Tuning a nanobody against a bacterial phasin

The target is a bacterial phasin domain-containing protein, or possibly one domain of it. The site is a largely hydrophobic patch formed by two helical stretches and the loop between them, and the binder is a 123-residue nanobody.

Target sequence: MNQQFRMVKQMIDMQRASSDGMINSMIMMWDQTGSFLEGAAWLPEEGRKALKQWIDMNKKACENLKNAIDSGYSSMEGFCGATAQKEERHAA

Starting nanobody: QVQLQESGGGLVQAGGSLRLSCTASGRTFSILVVGWFRQAPGKDREFVAAIYLVLDITDNAGSVKGRFTISRDNAKNTVYLQMNSLKPEDTAVYYCAAHAFGDAGGSRGFGYWGQGTQVTVSS

Nanobody residues are numbered sequentially, without an antibody numbering scheme. All structures here are models, so read every effect on binding as a prediction, not a measurement.

At the start, CDR3 meets the target's first helical stretch at M29, W30, T33 and F36. CDR2 covers the second at G47, A50, L51 and W54, with help from CDR1. The target's loop residues W42, L43 and P44 lie against the framework and nearby CDR residues. Each variant is made from the baseline, meaning the best design so far, and is compared with it.

1. F101→E ranks worse than the starting design. In CDR3, F101 rests against the target's M29 and W30, whereas the glutamate variant cannot be placed reliably. A charge beside those greasy side chains may be costly in this setting, and the baseline stays.

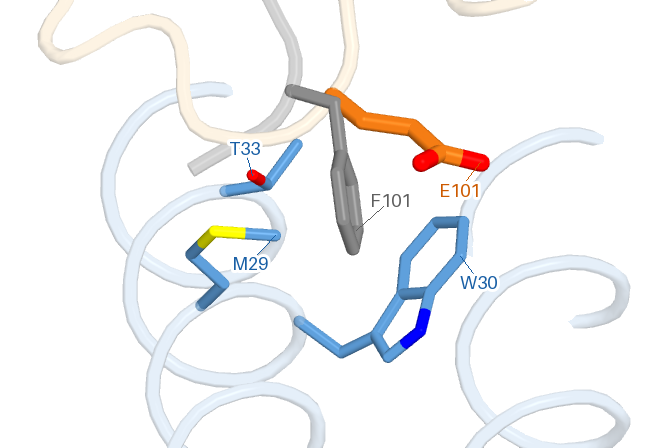
F101→E near target M29, W30 and T33, with the old side chain in gray, the new one in orange and target residues in blue. These views use one predicted model apiece and draw its polar contacts as dashes; the text counts only contacts that most of the models share.

2. Y52→N, G109→D and F110→N are together predicted to weaken binding. Y52 in CDR2 covers target L43, G47 and L51. In CDR3, G109 skims target F36, G39 and A40, while F110 meets F36 and W42. Three polar replacements may suit this nonpolar surface poorly, but the variant's position is uncertain and no single mutation can be blamed.

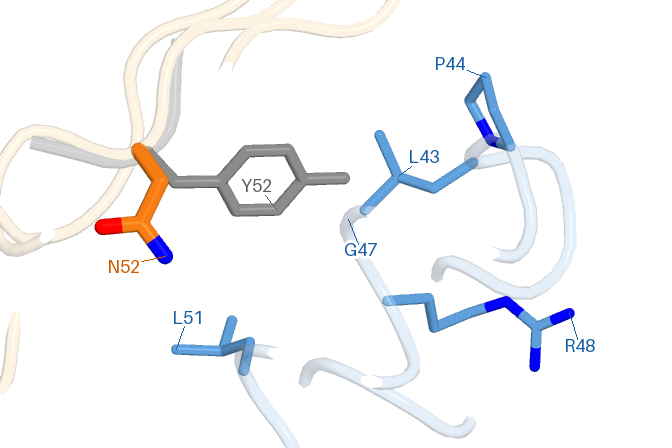
Y52→N, overlaid on the baseline pose, with target L43, P44, G47, R48 and L51.

3. With Y52→R, L55→M and D103→E, computed binding goes down. Y52 and L55 in CDR2 share the target's L51, with L55 also reaching A50 and W54, while D103 in CDR3 only grazes Q32. Arginine would bring charge to a hydrophobic spot, a possible cost, though no dependable binding geometry emerges to check this.

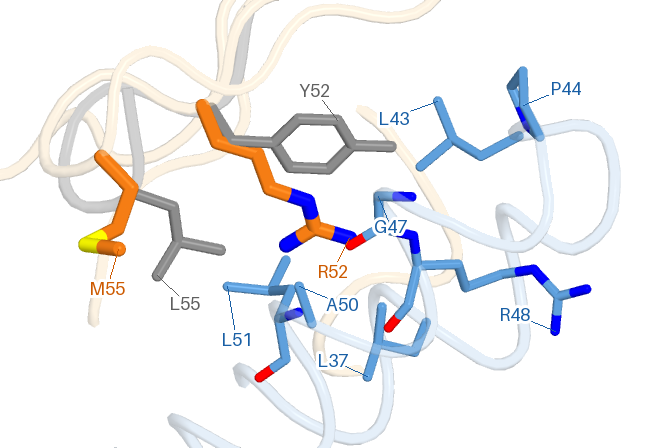
L55→M and Y52→R, overlaid on the baseline pose, with target L37, L43, P44, G47, R48, A50 and L51.

4. F110→T is far superior by the score. The phenylalanine lies against target F36 and W42, while threonine just brushes W42. Elsewhere, the nanobody's L32 gains target L51 and its V33 gains L43 and L51, although F47, D59 and H99 lose contact with target W42, P44 and T33, respectively. Removing the ring may let the nanobody settle differently and bring CDR1 closer. This variant becomes the baseline.

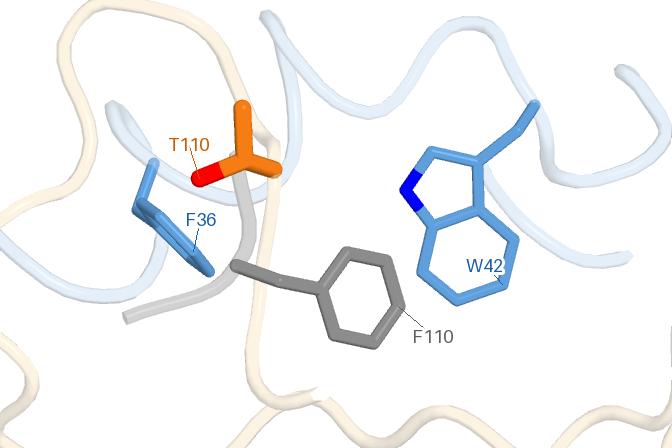
F110→T beside target F36 and W42.

5. L32→N, F101→Y and R108→F rank far worse. In the baseline, L32 in CDR1 nestles against target L51, W54 and I55, F101 meets M29 and W30, and R108 has no consistent partner. Putting an amide in that hydrophobic CDR1 slot is a plausible cause, but the model cannot place this variant with confidence or separate its mutations.

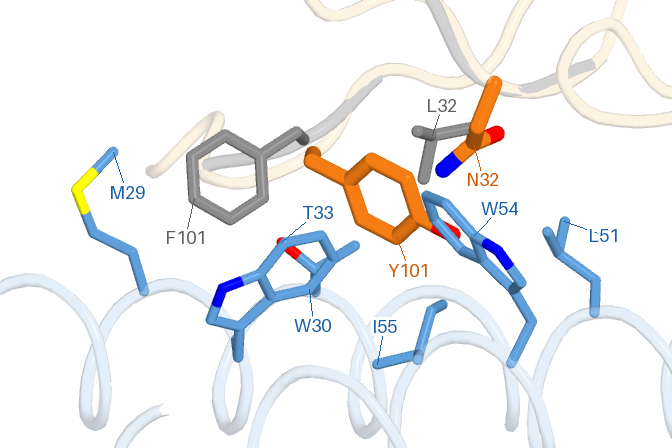
F101→Y and L32→N, overlaid on the baseline pose, with target M29, W30, T33, L51, W54 and I55.

6. I57→R, G105→S and G106→P are predicted to strengthen binding. In CDR2, R57 reaches target G47 where isoleucine has no lasting contact, and nearby D59 regains target P44. In CDR3, S105 now grazes target F36, and P106 touches it as lightly as glycine does. Replacing two glycines may also stiffen the loop, but the credit belongs to the set, and all three carry forward.

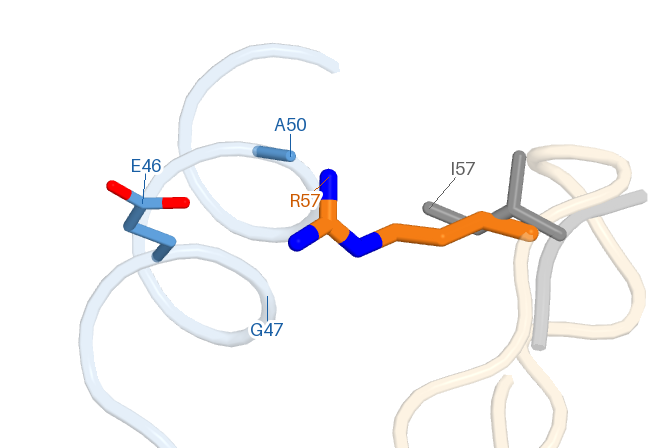
I57→R beside target E46, G47 and A50.

7. L32→V sends computed binding down. In this baseline, leucine reaches target W54 and I55, whereas the shorter valine meets L51 instead. The nanobody's F101 picks up target T33, apparently without making up the difference. Reach seems to matter as well as hydrophobicity, and leucine stays.

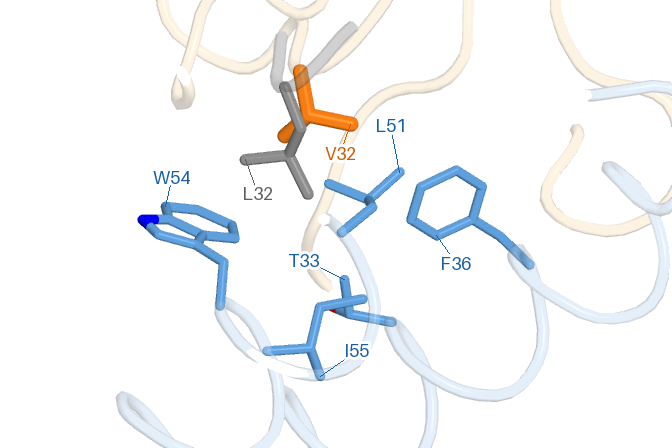
L32→V with target T33, F36, L51, W54 and I55.

8. Y52→F is inferior by the score. Both rings cover target L43, G47 and L51, and the only contact lost is elsewhere, between the nanobody's H99 and target W42. The local contacts do not explain why removing the hydroxyl hurts. Tyrosine is retained.

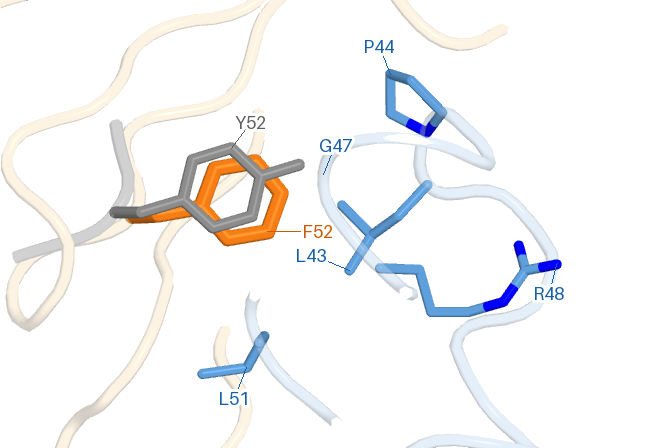
Y52→F with target L43, P44, G47, R48 and L51.

9. A50→L, H99→T and S105→Y are predicted to weaken binding sharply. In CDR2, L50 expands a faint touch on target L43 into contact with W42, L43 and P44. In CDR3, T99 keeps target F36 and W42 but gives up L37, and Y105 still only skims F36. F101 gains target T33, while the nanobody's V33 and Y52 both lose L51. Extra bulk at 50 may prop the surfaces apart, or threonine may underfill the space at 99.

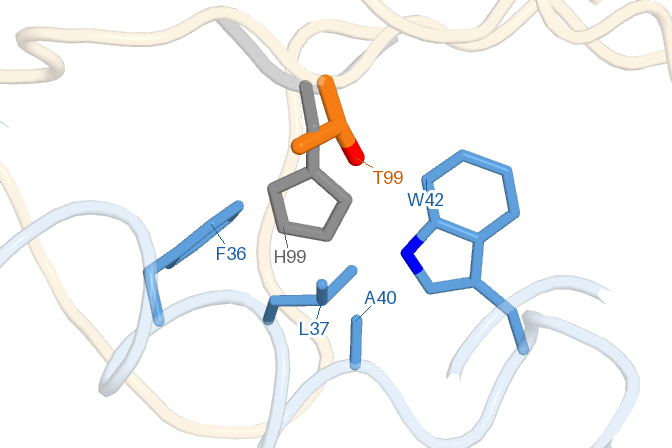
H99→T with target F36, L37, A40 and W42.

10. After V54→S, L55→G and F101→L, computed binding falls steeply. The nanobody's V54 and L55 both lean on target W54, with L55 also covering A50 and L51, and F101 meets M29 and W30. Serine and glycine strip much of the hydrophobic surface from the CDR2 tip. That could explain the drop, although the variant's placement is too uncertain to tell.

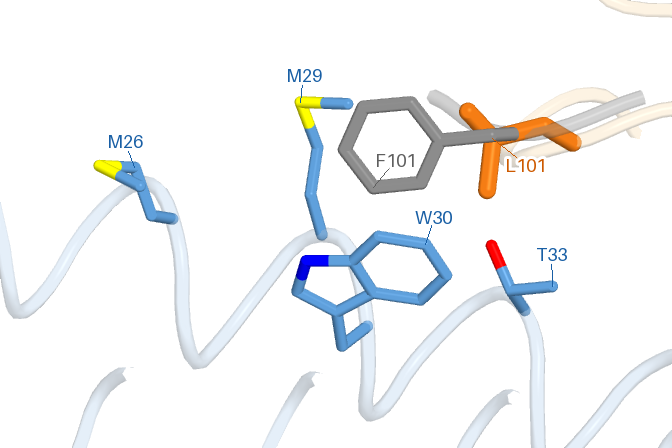
F101→L with target M26, M29, W30 and T33.

11. V33→T ranks worse. This CDR1 valine sits against target L43 and L51, while threonine makes only glancing contact with W42 and L51. The two residues are similar in shape, so exchanging a methyl for a hydroxyl beside the leucines is the likely cost. A new contact between the nanobody's A104 and target Q32 does not rescue the variant.

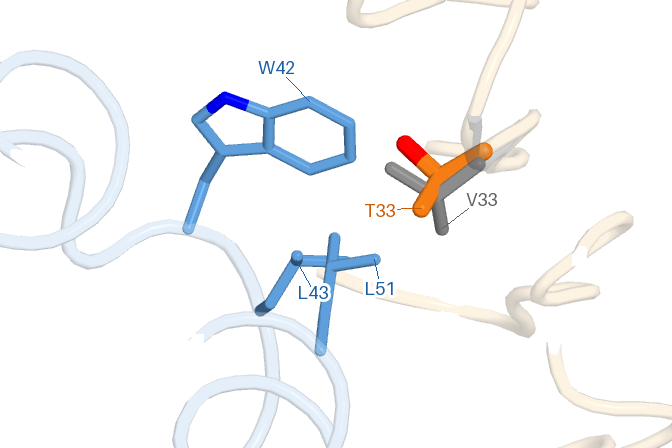
Nanobody V33→T with target W42, L43 and L51.

12. F101→S leaves computed binding about level. Serine keeps contact with target W30 and lets go of M29. The aromatic ring therefore seems dispensable here, although the baseline keeps F101 for now.

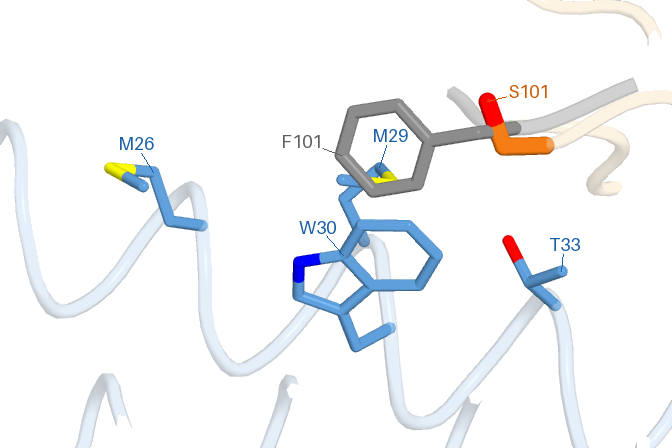
F101→S with target M26, M29, W30 and T33.

13. L55→Y, A97→W and A100→Q are far inferior by the score. L55 fits against target A50, L51 and W54, while in CDR3, A97 abuts W42 and A100 grazes T33. Every replacement is larger, so crowding is a reasonable guess, but the variant has no trustworthy docked arrangement to confirm it.

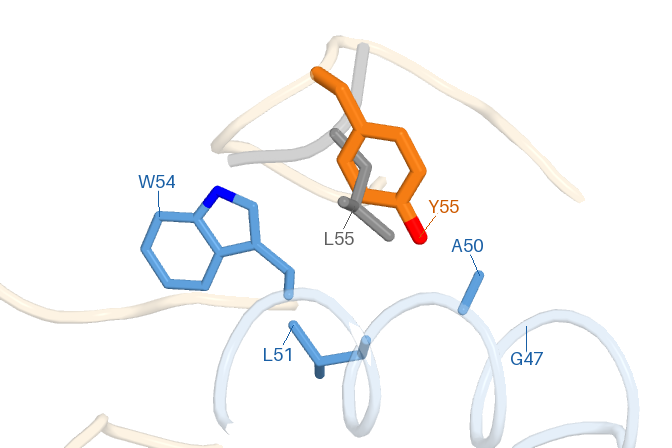
L55→Y, overlaid on the baseline pose, with target G47, A50, L51 and W54.

14. L55→V, A98→E and F101→M lower computed binding. V55 holds target W54 but loses A50 and L51, E98 gives up alanine's light touch on W42, and M101 preserves the contacts with M29 and W30. Target W42 also gains the nanobody's V33 and loses its H99. Shorter reach at 55 and the new charge at 98 are both candidate causes.

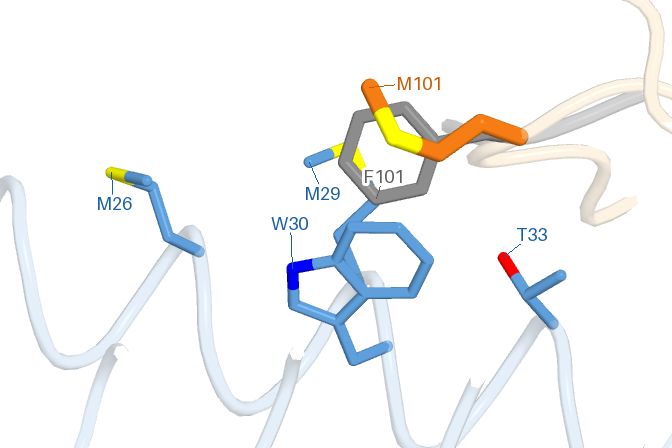
F101→M with target M26, M29, W30 and T33.

15. R57→K, G102→H and D103→Y rank worse. Lysine drops arginine's contact with target G47. H102 lacks the backbone hydrogen bond that glycine makes to target T33 and only skims M29. Y103 trades aspartate's faint touch on target F36 for firmer contact with M29, while Y52 loses L51. The losses seem to outweigh that gain, and the baseline holds.

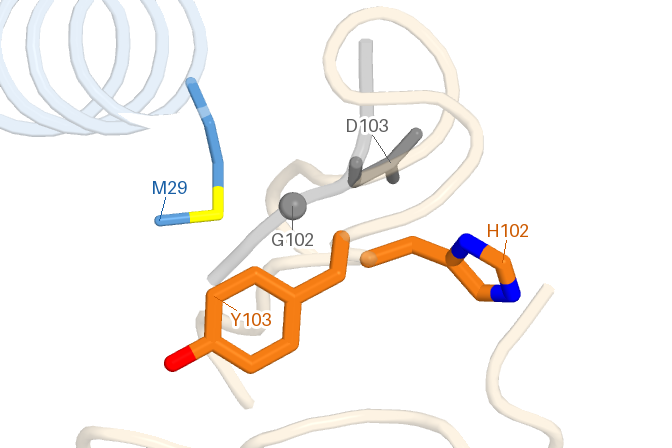
G102→H and D103→Y beside target M29.

16. H99→F, F101→E and D103→F raise computed binding. F99 keeps histidine's contacts with target F36, L37 and W42 and adds T33, A40, L43 and L51, bridging both helical stretches and the loop. F103 moves from aspartate's brush with target F36 to lie along S25, M28 and M29, while E101 keeps M29 and loses W30. G102 and G109 gain backbone hydrogen bonds to target Q32 and W42, respectively, and S105 settles onto F36. The nanobody's V33 loses target L43 and L51, and Y52 loses L43. Since F101→E alone ranks worse on the starting design, the new rings may be responsible, but neither is tested alone. All three mutations are kept.

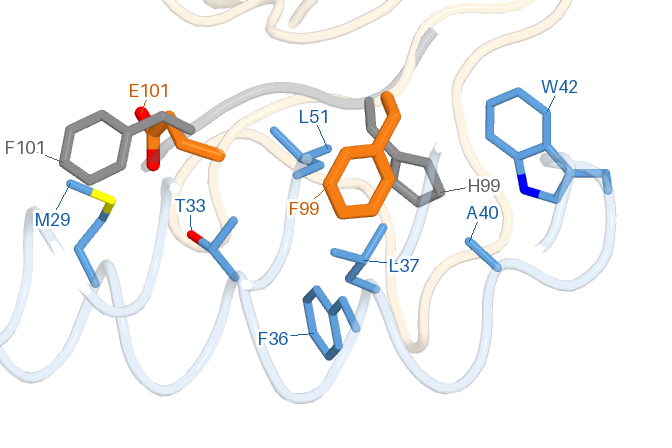
H99→F and F101→E with target M29, T33, F36, L37, A40, W42 and L51.

Variant 16 is the best overall, carrying I57→R, H99→F, F101→E, D103→F, G105→S, G106→P and F110→T. It ranks far better than the start, and its predicted interface is moderately confident.

Final nanobody: QVQLQESGGGLVQAGGSLRLSCTASGRTFSILVVGWFRQAPGKDREFVAAIYLVLDRTDNAGSVKGRFTISRDNAKNTVYLQMNSLKPEDTAVYYCAAFAEGFASPSRGTGYWGQGTQVTVSS

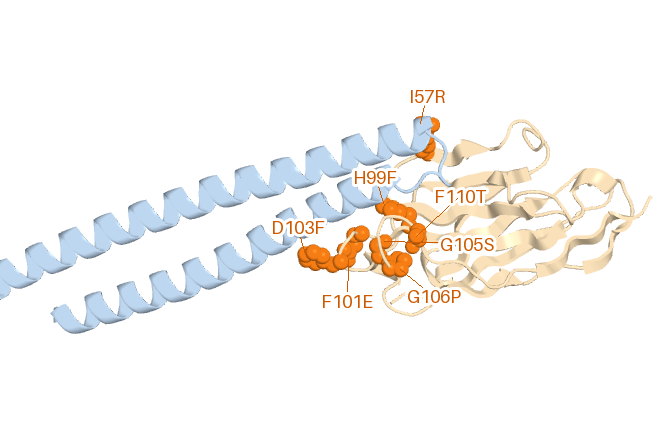
The final complex, with the target in pale blue, the nanobody in pale orange and side chains that differ from the start as orange spheres.

For this target, the predictions favor well-fitted hydrophobic contact. In the best design, an aromatic at nanobody position 99 spans target F36, L37, W42, L43 and L51, and another at 103 covers S25, M28 and M29, though their support comes from a combined variant. The nanobody's F37, A97 and W113 surround target W42, and F47 and D59 meet P44. In CDR2, the models favor keeping tyrosine at 52 and arginine at 57 against target G47, with valine at 54 and leucine at 55 against target W54. Glycines at 102 and 109 supply backbone hydrogen bonds.

The clearest single predicted gain comes from threonine in place of phenylalanine at 110, so a ring that touches the target is not always worth keeping. Position 101 can also do without its ring, though charge there appears to depend on context. The predictions argue against shortening the nanobody's L32, making its V33 polar or removing the hydroxyl from Y52. More tentatively, they discourage stripping the hydrophobic CDR2 tip or adding bulk at 50 and 97.